# Nanobody variants against an enoyl-CoA hydratase/isomerase family protein

The target was an enoyl-CoA hydratase/isomerase family protein from Chloroflexota.

Target sequence: MKNLLDNPQTLLIDIQGYVAYITLHRPQAKNAMNYAMIGELFDVFTALKSRPEIRAVVLSGAEGTFCAGGDIKEMRTSPVPASESACNLDAMLQAVNEAPQIVIAKIEGAALGGGLGLVCVSDVAISSETALFGLPEVRLGIAPSFISPYVLARIGLTRSRELMLTGRRFKGAEALNYGLVHQCCPADELDNAVAAVLADIQQCAPGAIAAIKALIFEVADKPPEVTLAYRADLLNALRAGEEAQEGMQSFSQKRPPKWSLKDES

Starting nanobody, numbered sequentially along the chain: QVQLQESGGGLVQAGGSLRLSCAASGYTFSLYDLAWYRQAPGKEREFVAAITTEGGPGYADSVKGRFTISRDNAKNTVYLQMNSLKPEDTAVYYCAAFRIDSGKLYSYWGQGTQVTVSS

Backbone model:
């Protein structure tokens, strides 16, 4: 399989079957996002748009930490204006959010600031019980400007106000309660929990997954009557396609659909 | 920019046959899944047949064995051969072209052609 990026400096990329494992790899900085990592994530998720054989992405951090946020040292000393670096962060978050694959965040250690923002653009997030979360920008005299739309969408207005304005830390059980993550388990069970999600994804038609993600974003902030024509056309398009023909045929024949068979290629 | 035009509709006696054609302009036809839908008065539009970019046909149960969909990418045309027509097949028949590219939907519909099956 072709790599998603040549010579990554801040990421480890391992493609196994239909899964791309992307590991944030700046462990000496607790995987804090510098400009290079933001750019590499953007490039990888841009490349993923043309790789339909990759059905799922698993995001994790090297050496026991997901992502400690933005690189404060780089922010203080960089000649790049904050608005330009923030635009790069926004573009990367949008690319992850809109990826045609299911994006799974596997979270241990910490997911703070920009790292929490990265969790907010994942489709499925699984956290250790001891993972530490927070939006500490206010405690540094700055704001979570470019992650804020994704945080609000993920955990709602009331909780976002409380967390963004206090900067307080919280752990996996609260993250689950707030809807930031979907599962919370002991750290040594994280790989099993991810494997269970991947087993569910194996049962899903990849093209339908991509279409459903687009559907979710198209309808989320609109009245139902505005999207009726779009929703009808999407269903018609899917029904006319090969996946729906295979899915319905396999159901009638009492056999598994082709996309759910174990991959030996 | 895609335009679809159906033809071949008309009046036919029960048991008869018709061949519908749908010609496309303004795009590469081979990239699209193609379908026929129909709508009788007072009813919702319903699926009739589809043919994928790979040429795999699919049919609604009500027409299976009687209707055949085919495509000619060189002519940018999709066909519906309708045999053993019944009064229940009376409807406006619509041609459609669909493409989903990284989740993004492109959909195009023709204006429809009337098929009337009389006893």
């Amino acid at each position: 399989m072709k790599n998603l990026l040549d010579n990554p400096q801040t990421l480890l990329i391992d493609i196994q079957g239909y899964v791309a494992y992307i590991t944030l790899h700046r462990p000496q900085a607790k995987n804090a996002m510098n400009y290079a990592m933001i750019g590499e994530l953007f490039d990888v998720f841009t490349a993923l748009k043309s790789r339909p054989e990759i059905r799922a992405v698993v995001l994790s951090g090297a050496e026991g930490t997901f992502c400690a946020g933005g690189d404060i040292k780089e922010m203080r000393t960089s000649p790049v204006p904050a608005s330009e670096s923030a635009c790069n962060l926004d573009a990367m978050l949008q690319a992850v959010n809109e990826a045609p694959q299911i994006v799974i965040a596997k979270i241990e250690g910490a997911a703070l600031g920009g790292g929490l923002g990265l969790v907010c653009v994942s489709d499925v997030a699984i956290s250790s019980e001891t993972a530490l979360f927070g939006l500490p920008e206010v405690r540094l005299g700055i704001a979570p400007s470019f992650i804020s739309p994704y945080v609000l969408a993920r955990i709602g207005l009331t909780r976002s106000r409380e967390l963004m304005l206090t900067g307080r830390r919280f752990k996996g059980a609260e993250a689950l309660n707030y809807g930031l993550v979907h599962q919370c388990c002991p750290a040594d069970e994280l790989d099993n929990a991810v494997a269970a999600v991947l087993a569910d994804i194996q049962q899903c038609a990849p093209g339908a997954i991509a279409a459903i993600k687009a559907l979710i974003f198209e309808v989320a902030d609109k009245p139902p009557e505005v999207t009726l024509a779009y929703r009808a056309d999407l269903l018609n398009a899917l029904r006319a396609g090969e996946e729906a023909q295979e899915g319905m045929q396999s159901f009638s024949q009492k056999r598994p659909p082709k996309w759910s068979l174990k991959d030996e290629s | 920019q895609v335009q679809l035009q159906e033809s071949g509709g008309g009046l036919v006696q029960a048991g008869g046959s018709l061949r519908l054609s749908c010609a496309a302009s303004g795009y590469t036809f081979s990239l699209y899944d193609l379908a026929w839908y129909r709508q009788a008065p007072g009813k919702e539009r319903e699926f009739v047949a589809a043919i994928t970019t790979e040429g795999g046909p699919g049919y609604a149960d009500s027409v299976k064995g009687r209707f055949t969909i085919s495509r000619d990418n060189a002519k940018n045309t999709v066909y519906l051969q309708m045999n053993s027509l019944k009064p229940e097949d009376t409807a406006v028949y619509y041609c459609a072209a669909f493409r989903i590219d990284s989740g993004k939907l492109y959909s195009y519909w023709g204006q429809g052609t009337q098929v009337t099956v009389s006893s």

All structures and binding effects described here were computed, and experiments would be needed to confirm them.

1. Gly103→Val changed a CDR3 residue of the binder that only grazed the target's helical Ala210, Ala211 and Ala214. The variant underperformed in silico against the starting design, which remained the baseline. It could not be placed on the target with confidence, so its contacts were unknown. A branched side chain may have crowded the helix, or the loop may have needed glycine's backbone freedom.

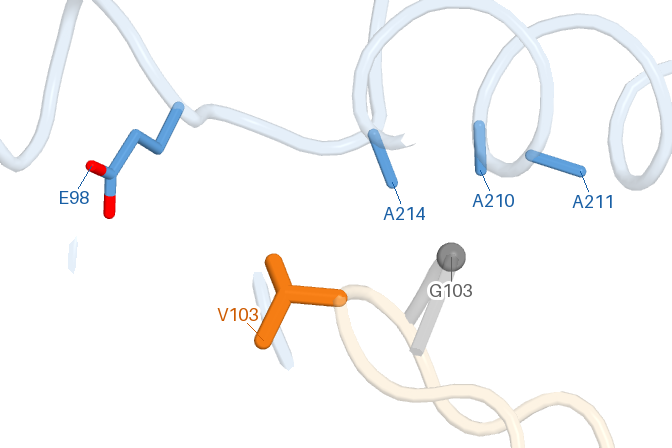
Gly103→Val overlaid on the baseline pose, with the old residue in gray, the new side chain in orange and target Glu98, Ala210, Ala211 and Ala214 in blue. Dashes in these pictures mark polar contacts in a single prediction; only those that persist from model to model count as bonds in the text.

2. Gly103→Ile put a longer branched side chain in place of the same glycine, beside target Ala210, Ala211 and Ala214. Binding was predicted to be weaker than for the baseline, and glycine stayed. Again no reliable bound arrangement emerged. Valine and isoleucine both add bulk and restrict the backbone, and either effect could have outweighed any hydrophobic contact with the alanines.

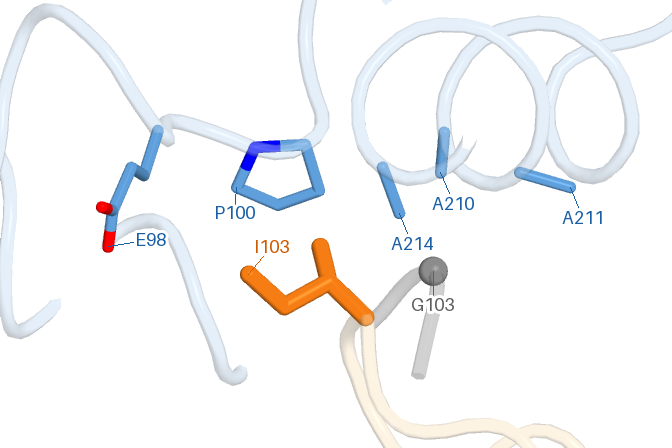
Gly103→Ile overlaid on the baseline pose, with target Glu98, Pro100, Ala210, Ala211 and Ala214.

3. Ala50→Tyr enlarged a CDR2 residue that rested against target Ala240. The variant performed about as well as the baseline in silico and was not kept. Tyr50 retained the Ala240 contact and also reached target Arg239. Elsewhere, binder Tyr37 gained a hydrogen bond to target Asn236, while binder Phe98 lost contact with Ala240. The ring apparently found room, but the gains and the loss may have cancelled out.

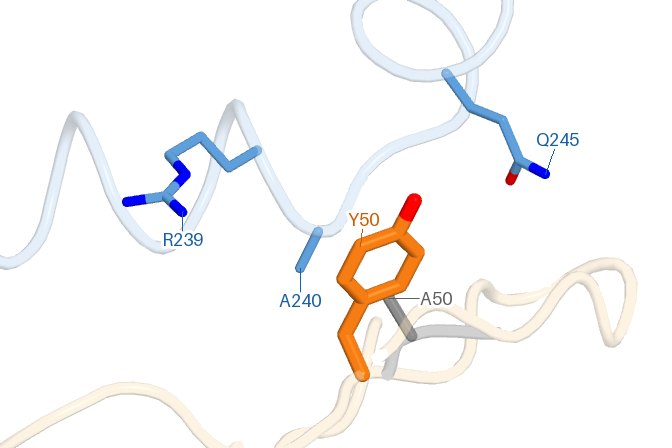
Ala50→Tyr with target Arg239, Ala240 and Gln245.

4. Glu54→Lys reversed the charge of a CDR2 residue that lay against target Glu242, acid beside acid. This variant was predicted to bind more tightly and became the baseline. Lys54 still touched Glu242, but the like charges no longer met. Relief of that repulsion was the likely benefit. The positive charge may also have suited its acidic neighbor, although no salt bridge was seen.

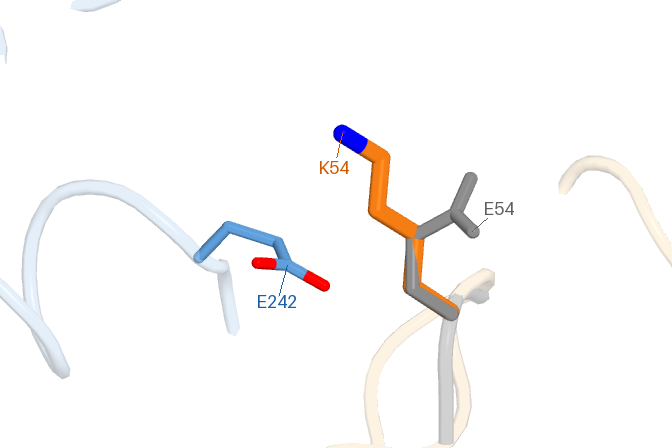
Glu54→Lys beside target Glu242.

5. Gly56→Met added a side chain to a CDR2 position that was linked to target Gln245 by a backbone hydrogen bond. Predicted binding was essentially unchanged, so the baseline kept its glycine. Met56 lay against Gln245, and the hydrogen bond was gone. The variant seemed to have traded a polar interaction for packing of similar worth.

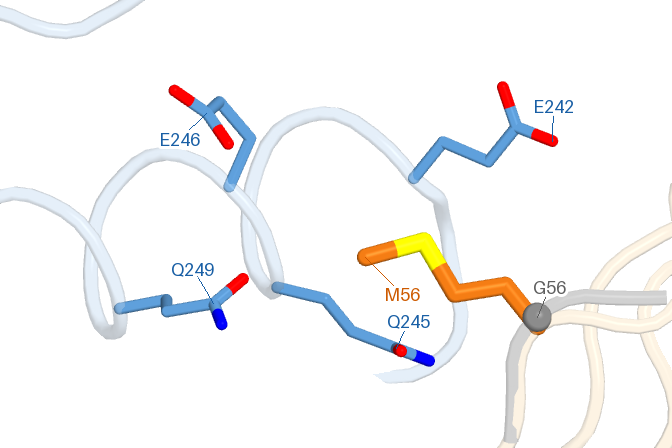
Gly56→Met with target Glu242, Gln245, Glu246 and Gln249.

6. Asp33→Tyr replaced a short acidic CDR1 residue in contact with target Ala240. In silico it underperformed the baseline by a wide margin and was dropped. The modelled complex was too uncertain to assign new contacts. One possible explanation is that an aromatic ring could not fit where the aspartate had approached the target helix.

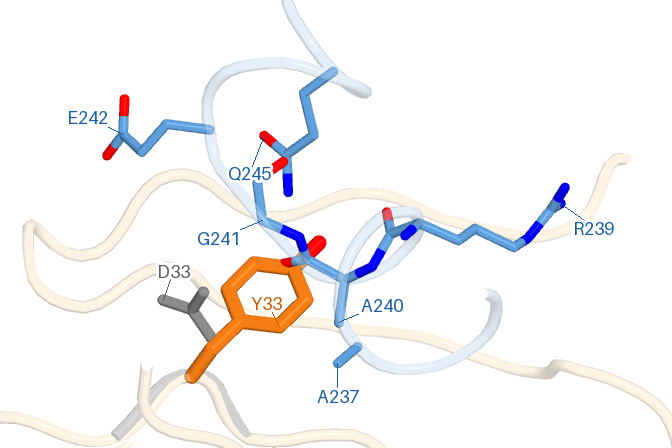
Asp33→Tyr overlaid on the baseline pose, with target Ala237, Arg239, Ala240, Gly241, Glu242 and Gln245.

7. Ile100→Met altered the CDR3 residue seated on a hydrophobic patch formed by target Ala211, Ala237 and Leu238. The variant was predicted to bind much more weakly, and isoleucine was retained. Met100 only brushed target Ala211 and Leu234. Binder Ser102 also lost its hydrogen bond to the backbone of target Lys49 and its contact with target Pro100, and binder Gly56 lost its backbone hydrogen bond to target Gln245. Isoleucine's compact, branched shape probably fitted the patch better than flexible methionine did, helping to hold both loops in position.

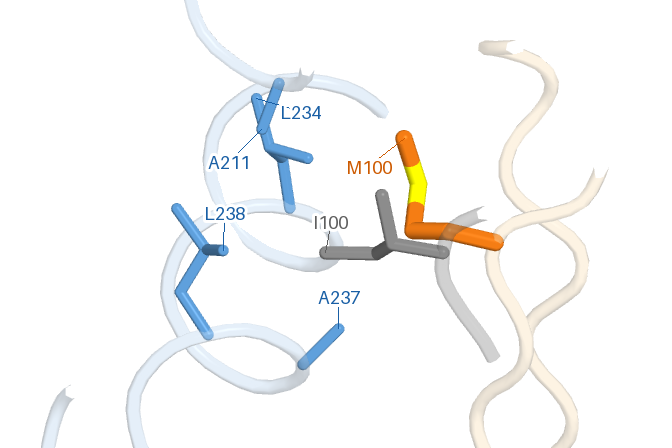
Ile100→Met with target Ala211, Leu234, Ala237 and Leu238.

8. Ala50→Ile placed a branched aliphatic side chain at the CDR2 position touching target Ala240. It heavily underperformed the baseline in silico, so alanine stayed. No trustworthy placement on the target was obtained. Size alone was an unlikely cause, because the larger tyrosine had been tolerated. Isoleucine branches right next to the backbone, where space may have been tight, whereas tyrosine carries its bulk farther out.

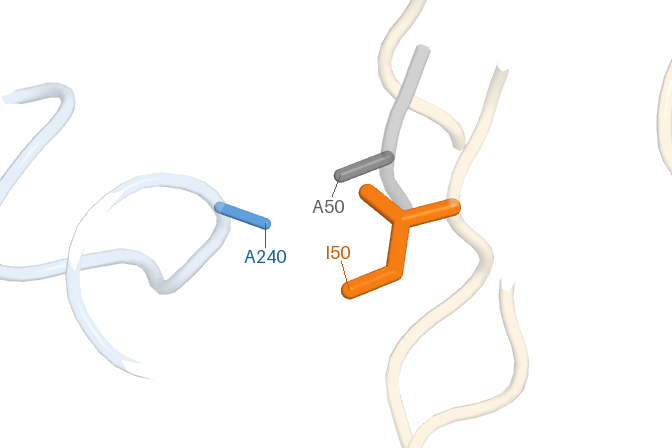
Ala50→Ile beside target Ala240.

9. Phe98→Met removed a CDR3 aromatic ring that lay across target Asn236, Ala237 and Ala240. Weaker binding was predicted, and the change was not carried forward. Met98 still met Asn236 and Ala237 but no longer reached Ala240. The broad, rigid ring probably covered this face of the helix more fully than a narrow chain could.

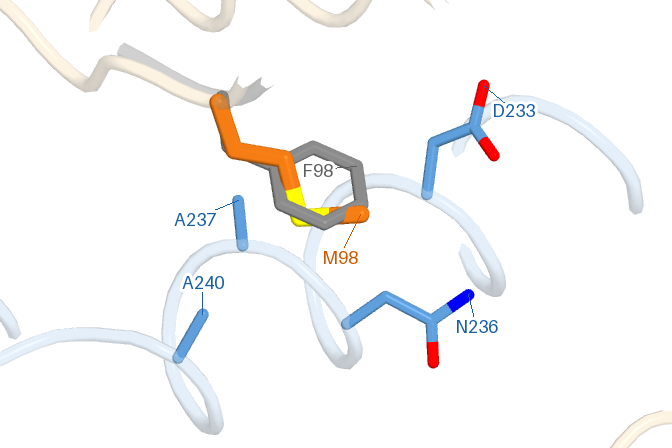
Phe98→Met with target Asp233, Asn236, Ala237 and Ala240.

10. Ser107→Asp changed a CDR3 serine that touched target Asp233 and hydrogen-bonded to it. The variant was predicted to bind far more weakly than the baseline and was set aside. Its position on the target was too uncertain for contacts to be read. The likely difficulty was that a hydroxyl able to donate a hydrogen bond had become a carboxylate that would repel Asp233.

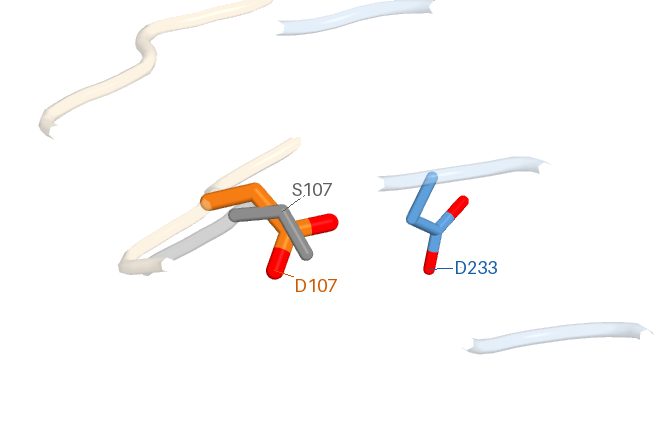
Ser107→Asp beside target Asp233.

11. Lys54→Tyr exchanged the CDR2 lysine resting on target Glu242 for a neutral aromatic residue. This variant underperformed badly in silico, and lysine remained in the baseline. Tyr54 still touched Glu242, but the hydrogen bonds from binder Thr52 to Glu242 and from binder Gly56 to target Gln245 disappeared. Binder Ile100 also lost contact with target Ala237. Besides giving up a favorable charge, the change may have shifted CDR2 enough to disturb the wider interface.

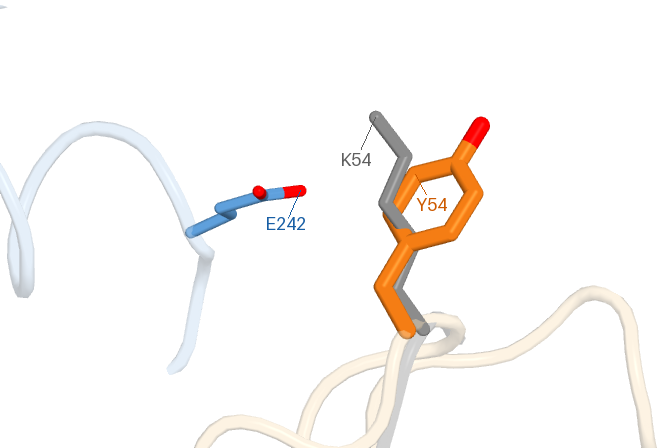
Lys54→Tyr beside target Glu242.

12. Ser102→Gly removed the side chain of a CDR3 residue that hydrogen-bonded to the backbone of target Lys49 and leaned on target Pro100. The computed result was about level with the baseline, which was left as it was. Gly102 lacked the hydrogen bond and made only glancing contact with target Pro100 and Ala210. This suggested that the serine's interactions had brought little net benefit.

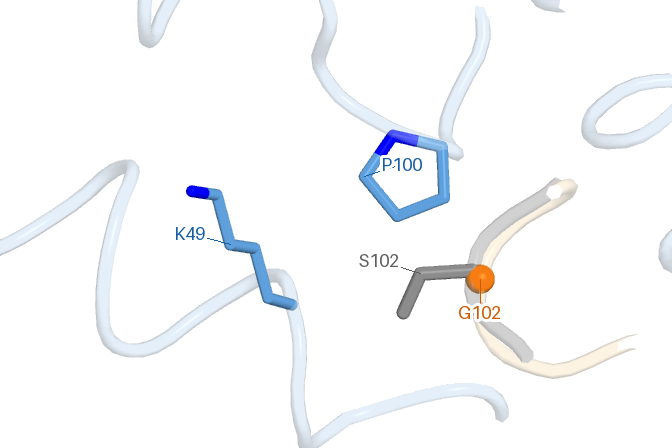
Ser102→Gly with target Lys49 and Pro100.

13. Ser102→Ala took only the hydroxyl from that serine, the partner of target Lys49 and Pro100. The variant outperformed the baseline in silico and replaced it, carrying Ala102 forward with Lys54. Alanine gave up the hydrogen bond but stayed in contact with Pro100. A methyl group against the proline ring may have preserved packing that glycine could not supply, without the cost of partly burying a polar group.

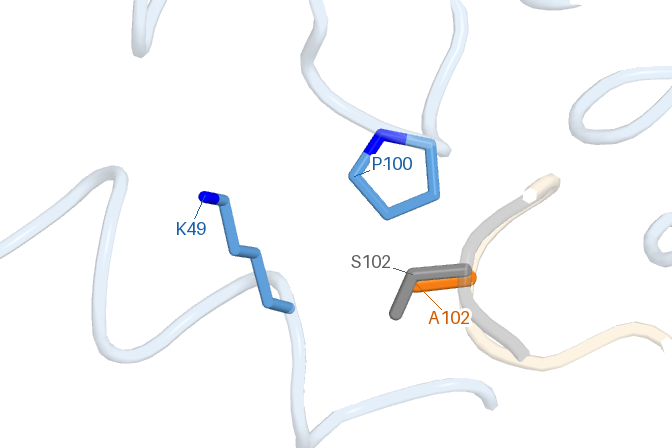
Ser102→Ala with target Lys49 and Pro100.

14. Gly56→Asn introduced an amide side chain at the CDR2 position with the backbone hydrogen bond to target Gln245. The variant was predicted to bind more tightly than the baseline, and the change was kept. Asn56 preserved that backbone bond, and it also lay against target Glu242 and hydrogen-bonded to it. Unlike methionine, it added a polar interaction without sacrificing the existing one, which probably accounted for the gain.

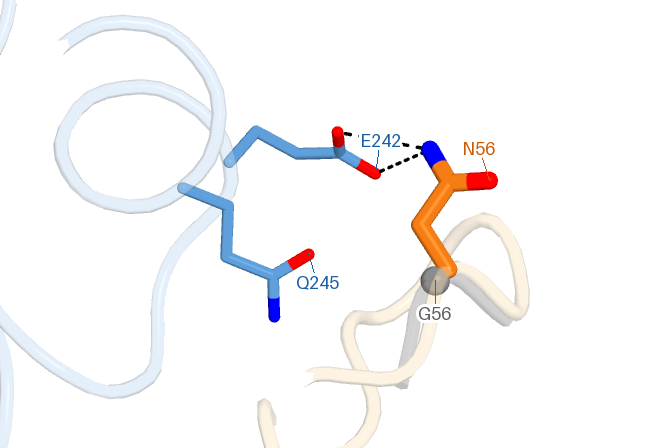
Gly56→Asn with target Glu242 and Gln245.

The best design of the series combined Glu54→Lys, Gly56→Asn and Ser102→Ala. It far outperformed the starting nanobody in silico, and its interface was predicted with moderate confidence.

Final sequence: QVQLQESGGGLVQAGGSLRLSCAASGYTFSLYDLAWYRQAPGKEREFVAAITTKGNPGYADSVKGRFTISRDNAKNTVYLQMNSLKPEDTAVYYCAAFRIDAGKLYSYWGQGTQVTVSS

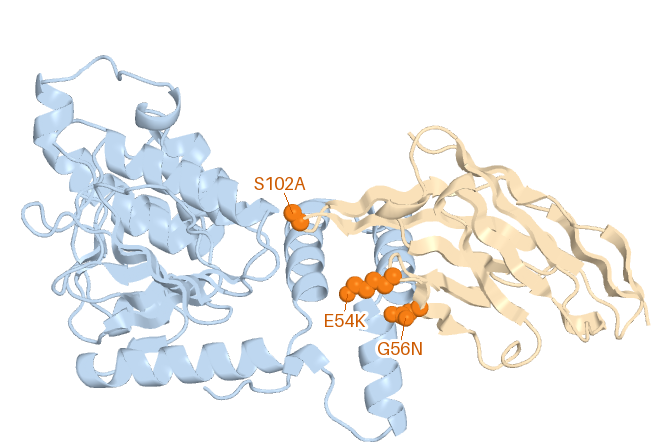
The whole final complex, with the target in pale blue, the binder in pale orange and the side chains that differ from the start as orange spheres.

Overall, the predictions favored a binder that fitted closely along the target helix running through Tyr230 to Ala240. In CDR3, branched Ile100 and aromatic Phe98 supplied hydrophobic packing, and each was preferred to methionine. Binder Ser107 offered a neutral hydrogen-bonding partner to target Asp233, and small, nonpolar Ala102 best suited target Pro100. In the final model, binder Leu105 also lay against target Tyr230, Asp233 and Leu234, while framework Tyr37 and Trp109 hydrogen-bonded to target Asn236 and Asp233, respectively. These last positions were not varied, so their preferences remained untested.

Around target Glu242 and Gln245, the predictions favored a polar CDR2, with a positive charge at binder position 54 and hydrogen bonds from Thr52 and Asn56. They disfavored acidic residues at binder positions 54 and 107, which faced target carboxylates, as well as tyrosine at 33 or 54. They also disfavored side chains that branch next to the backbone at positions 50 and 103, where nothing tried improved on alanine and glycine, respectively.